Side-chain replacements in a minibinder against a DUF1828 protein

The target is a DUF1828 domain-containing protein from Pseudomonadota: MASLPISESAVRKAVEDAVSDLVRVSAWGEFAFVNLPIFMPSGAPATVRVRAHRDGFEIDDGGFAYRELEALGFERSFPSEAGKAADAEELQKDRRRIWVVVPGGELMRAVCDVALASRNVVAAVYDRMIDADAAEIEDYLQERLFSVFGADHVEPHEKVKGASTKDWEFSGVVHLQSGLVVFQAVSNQANSINRASTAFHDLRELPNPPQRVAVVKDKAALGANLSILSQAGRVIQGDQTDEVYRSAAA

The starting design is a 94-residue minibinder: SEDESPEAFRELASISPEEIYQALKSIFERLLELYQQLKPTGDKEQFMEEAKEIFFEAAREFFKKKGINPNNEEAIELLFETFISSMMKIFNLR

The site includes a nonpolar stretch of the target running through Val11, Val15, Val19, Leu22 and Val23, along with Pro37, Ile38, Met108 and Val111. Charged residues such as Arg12, Glu89 and Asp113 also take part. The binder meets this surface mainly with its second and fourth helices.

All structures and effects here are computed, and none has been confirmed by experiment. Each round alters the parent, the best design so far, and is compared with it.

How does p.Phe91His, in the binder's fourth helix, fare? It ranks worse. Phe91 rests against target Met108 and Val111, whereas the variant cannot be placed reliably. The smaller, more polar histidine is probably a poorer partner for these nonpolar side chains.

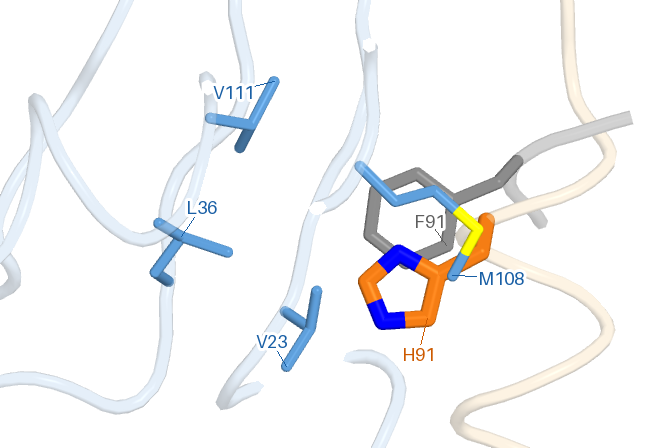
The p.Phe91His replacement, with the old side chain gray, the new one orange, and target Val23, Leu36, Met108 and Val111 blue. The close-ups each come from a single predicted structure, whose polar contacts are dashed; the text goes by what most predictions agree on, which may be fewer bonds.

What follows from p.Thr82Asp, on the same helix? Computed binding goes down sharply. Thr82 lies against target Arg12 and Val15, and with aspartate no dependable complex emerges. An acid might seem to suit the arginine, but burying its charge beside valine may cost more than that pairing returns.

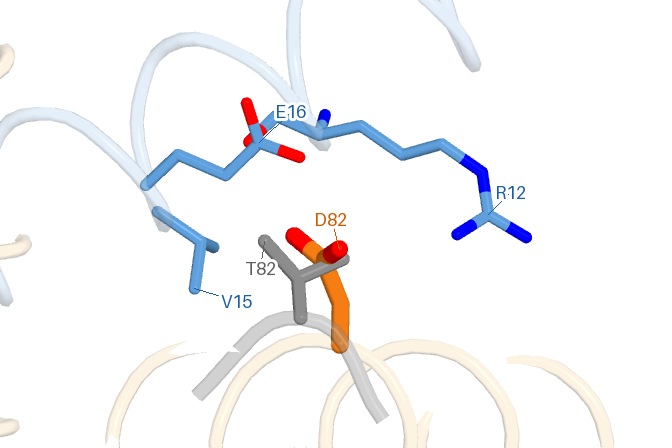
The p.Thr82Asp replacement beside target Arg12, Val15 and Glu16.

What does p.Phe28Tyr do in the second helix? It is expected to reduce affinity. Phe28 sits on target Pro37, while the variant's position is uncertain. Tyrosine adds only a hydroxyl, which perhaps finds no room or no hydrogen-bond partner.

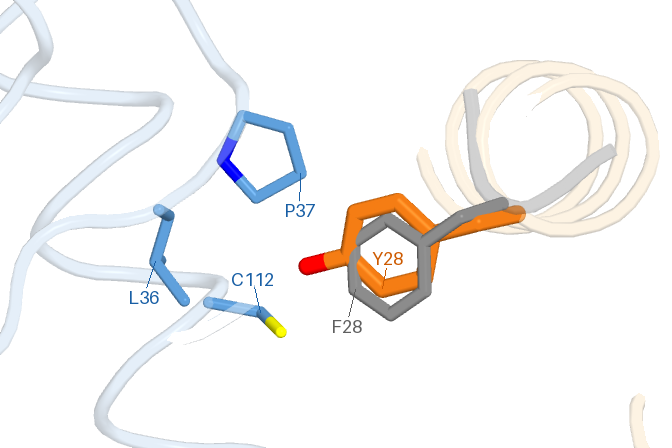
The p.Phe28Tyr replacement near target Leu36, Pro37 and Cys112.

How does p.Phe83Asn, in the fourth helix, compare? It ranks far worse. Phe83 covers target Val19, and the asparagine variant has no convincing placement. A short polar amide presumably cannot supply the ring's hydrophobic surface.

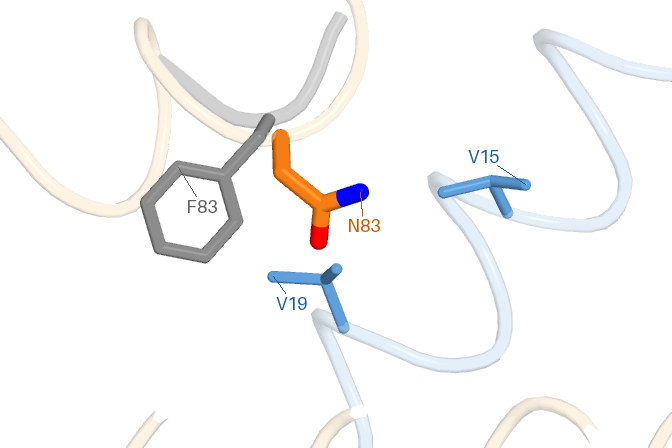
The p.Phe83Asn replacement with target Val15 and Val19.

What about p.Leu79Lys, one helical turn away? It is strongly disfavored by the calculation. Leu79 only grazes target Val11 and Val15, yet with lysine the binding mode is unresolved. Such light contact does not explain the loss, though a charge here might disturb the interface or the binder's own packing.

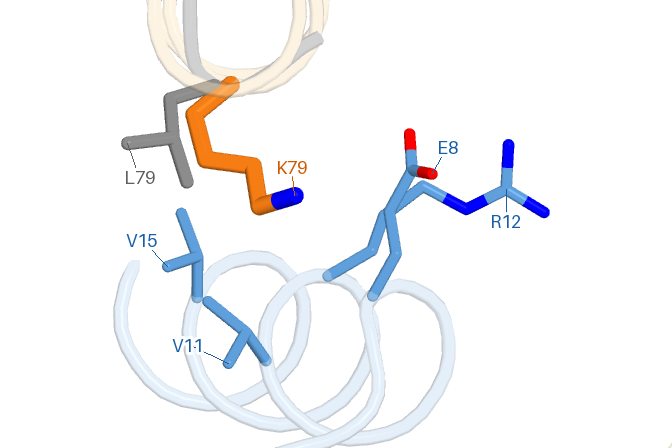
The p.Leu79Lys replacement near target Glu8, Val11, Arg12 and Val15.

What is the effect of p.Lys25Phe, in the second helix? Computed binding is about the same, so the starting design remains the parent. Phenylalanine keeps lysine's contacts with target Leu22 and Phe39 and adds Pro37. Binder Tyr21 and Ser86 also reach target Ala18 and Glu16, respectively. Extra contacts evidently need not raise a design's rank.

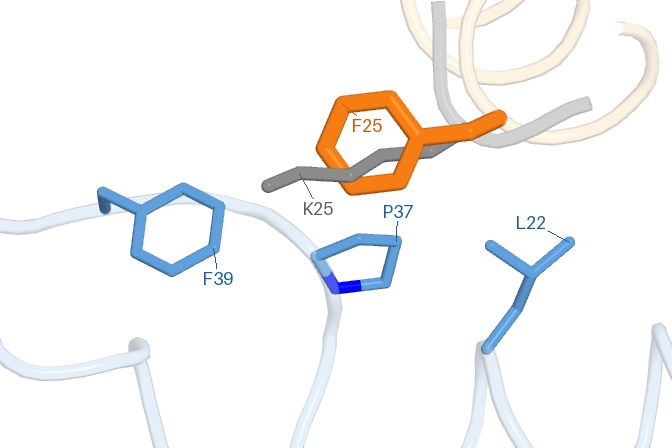
The p.Lys25Phe replacement with target Leu22, Pro37 and Phe39.

How does p.Ile90Gln, in the fourth helix, turn out? It is expected to enhance affinity greatly, and the variant becomes the parent. Ile90 touches target Val19 and Val23. Glutamine gives up Val19 but stays against Val23 and hydrogen-bonds to its backbone. Even a nonpolar residue has polar main-chain groups, and satisfying one in this loop plausibly drives the gain. New contacts elsewhere, including binder Phe91 with target Val23, may contribute.

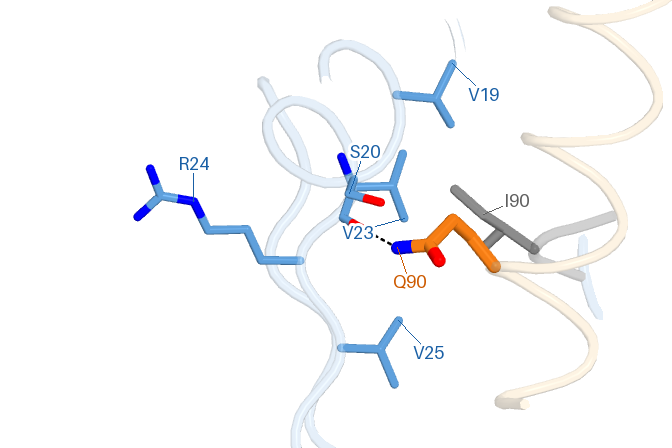
The p.Ile90Gln replacement beside target Val19, Ser20, Val23, Arg24 and Val25.

What happens with p.Leu93Glu, in the binder's terminal loop? It ranks far worse. Leu93 nestles against Val25, Ala32 and Val50 on the target's strands. Glutamate holds no lasting contact, and binder Phe91 loses target Leu36. The carboxylate probably prefers water to this nonpolar patch.

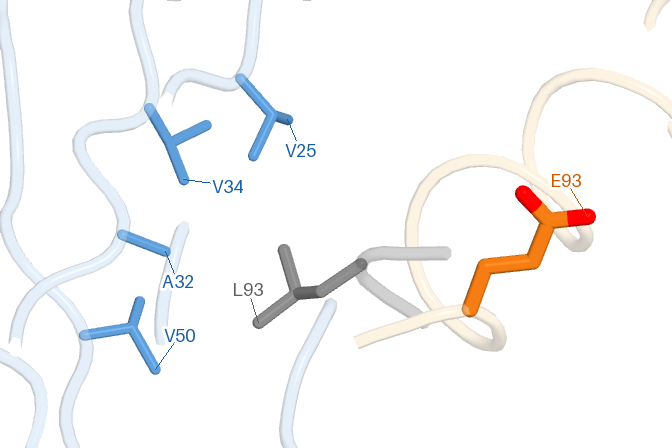
The p.Leu93Glu replacement with target Val25, Ala32, Val34 and Val50.

What if p.Thr82Ala accompanies p.Leu93Glu? Computed binding again goes far down. Ala82 still meets target Arg12 and Val15 but lacks the hydrogen bond to Arg12 that threonine makes in this parent. Glu93 again leaves its patch. Since p.Leu93Glu is very costly alone, the alanine's own effect cannot be judged.

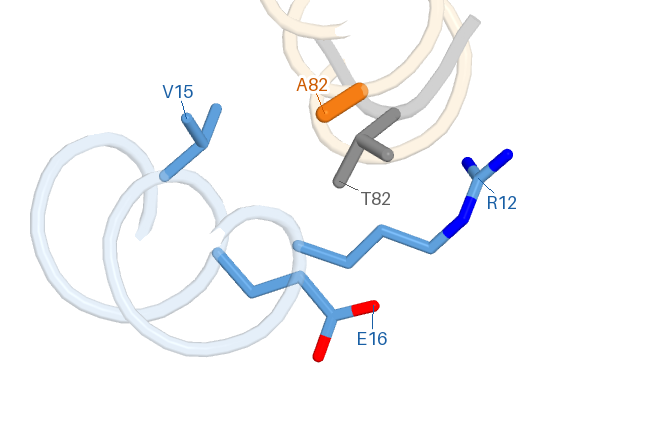
The p.Thr82Ala replacement beside target Arg12, Val15 and Glu16.

How do p.Lys25Leu and p.Ser86Ala, in the second and fourth helices, fare together? The pair is favored by the calculation, and both join Gln90 in the parent. Leu25 keeps target Leu22 and trades Phe39 for Pro37, while Ala86 retains serine's contacts with target Glu16 and Val19. Leucine may suit its nonpolar neighbors, and alanine generally stabilizes helices, but neither can be credited separately.

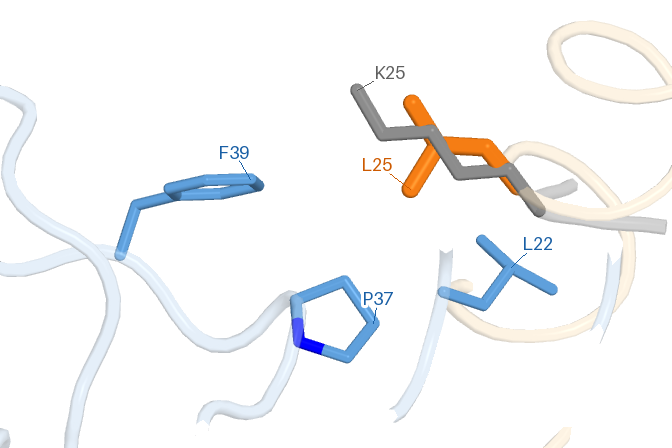
The p.Lys25Leu replacement with target Leu22, Pro37 and Phe39.

What comes of p.Leu25Thr combined with p.Asn92Gln, which ends the fourth helix? The design ranks far worse. Thr25 keeps target Leu22 but loses Pro37, and neither residue at binder position 92 engages the target consistently. Threonine's shorter reach and weaker helix preference are plausible causes, although this round does not isolate them.

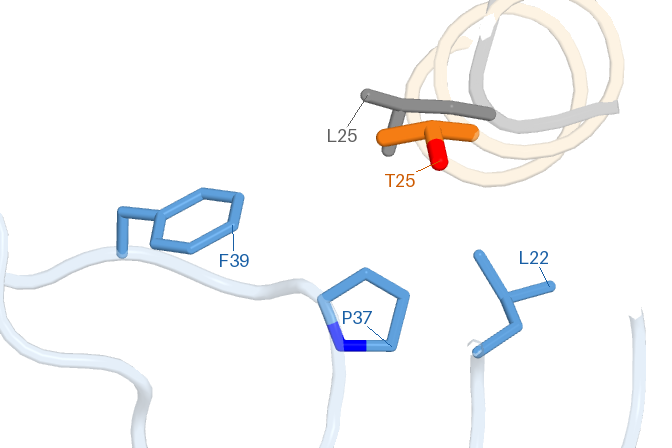
The p.Leu25Thr replacement near target Leu22, Pro37 and Phe39.

How does p.Leu93Glu behave in the current parent? It is expected to reduce affinity greatly here too. Leu93 now touches target Leu107 as well as Val25, Ala32 and Val50, and glutamate holds none of them. This supports reading the leucine as a hydrophobic anchor.

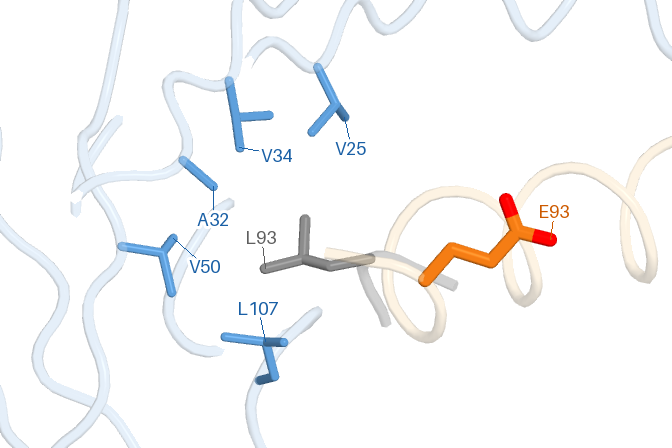
The p.Leu93Glu replacement with target Val25, Ala32, Val34, Val50 and Leu107.

Where does p.Tyr35His, in the second helix, rank? It ranks worse. Tyr35 lies against target Arg109 and Asp113 and hydrogen-bonds to the latter. Histidine, perhaps too short, keeps neither partner. The binder also shifts, gaining contacts with target Ala18 but losing others, including the hydrogen bond from its Gln90 to the target backbone.

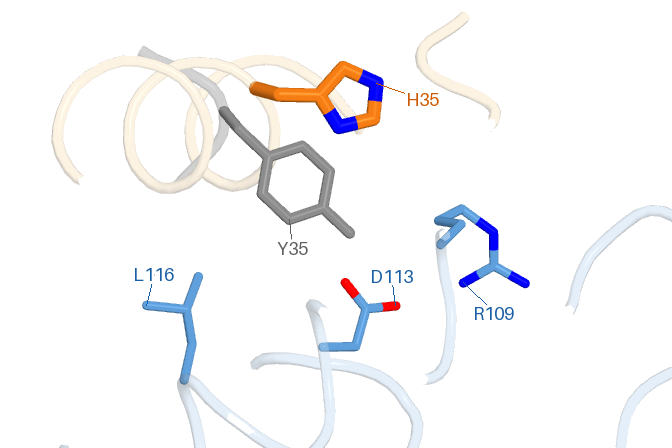
The p.Tyr35His replacement beside target Arg109, Asp113 and Leu116.

What does p.Arg10Glu do in the first helix? Computed binding is essentially unchanged, and the parent stays. Arg10 has no persistent target contact, and glutamate merely brushes target Ile6. Binder Lys39 comes near the like-charged target Arg109 without evident net cost. Position 10 seems peripheral enough to tolerate charge reversal.

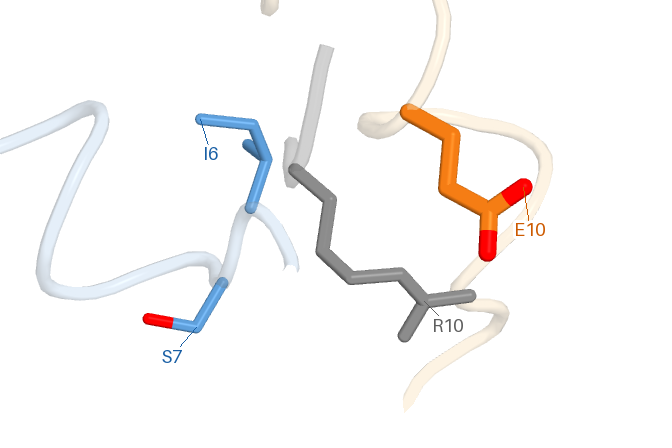
The p.Arg10Glu replacement near target Ile6 and Ser7.

What results from p.Leu78Phe, in the fourth helix? It is disfavored by the calculation. Leu78 contacts target Glu8 and Arg12, and phenylalanine adds Val11. However, the binder moves, and although its Tyr21 gains a hydrogen bond to target Arg24, its Tyr35 and Gln90 lose theirs. The bulkier ring may fit only at the expense of these distant contacts.

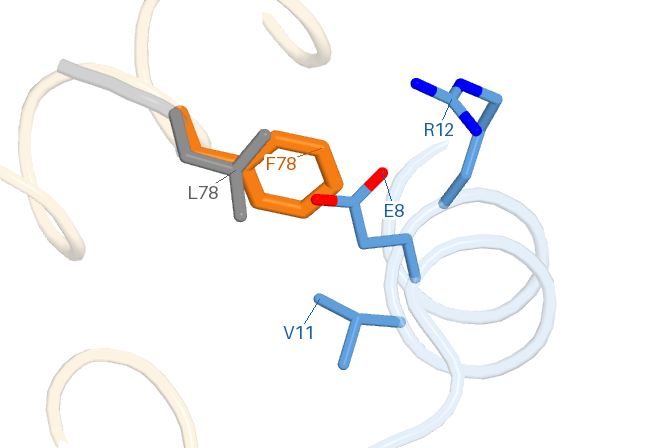
The p.Leu78Phe replacement with target Glu8, Val11 and Arg12, the old binder overlaid on the new pose.

How do p.Phe83Tyr and p.Asn92Gly, both in the fourth helix, perform? Computed binding goes down steeply. Tyr83 adds target Val15 to the existing Val19 contact, and Gly92 skims target Arg109 where asparagine had no stable partner. The binder repositions, forming a salt bridge from its Glu29 to target Arg119 but losing the hydrogen bond from its Tyr35 to target Asp113. A hydroxyl among valines, a helix loosened by glycine, or both could be responsible.

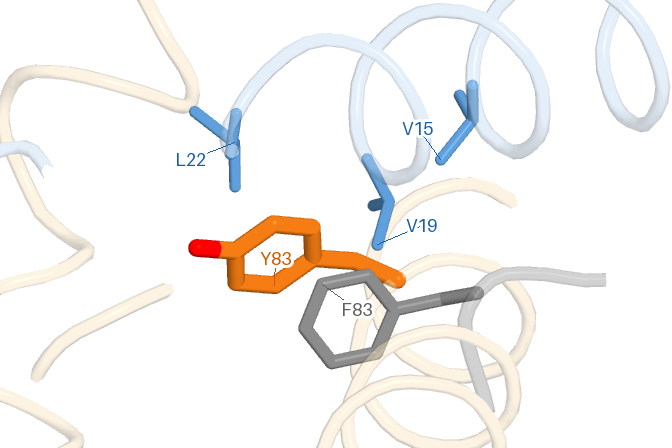
The p.Phe83Tyr replacement with target Val15, Val19 and Leu22.

The best design carries p.Lys25Leu, p.Ser86Ala and p.Ile90Gln. It ranks far better than the start and has a confidently predicted interface. Its sequence is: SEDESPEAFRELASISPEEIYQALLSIFERLLELYQQLKPTGDKEQFMEEAKEIFFEAAREFFKKKGINPNNEEAIELLFETFISAMMKQFNLR

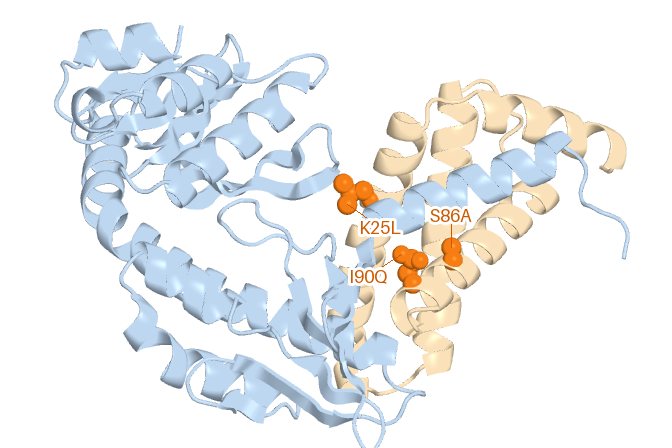
The whole final complex, with the target pale blue, the binder pale orange, and side chains that differ from the start as orange spheres.

Against this target, the predictions favor a largely hydrophobic binder face: Phe28 on target Pro37, Phe83 on target Val19, Phe91 on target Met108 and Val111, and Leu93 on the nonpolar strand patch. They also favor Leu25 and Ala86 as a pair. Polar groups do well where they reach a specific partner, as binder Gln90 does with the backbone of target Val23 and binder Tyr35 with target Asp113.

The predictions argue against lysine at binder position 79, acids at 82 or 93, and more polar substitutes for the phenylalanines at 28, 83 and 91. They also disfavor a shorter side chain at 35 or a bulkier one at 78, where the modelled binder shifts and loses both of those hydrogen bonds.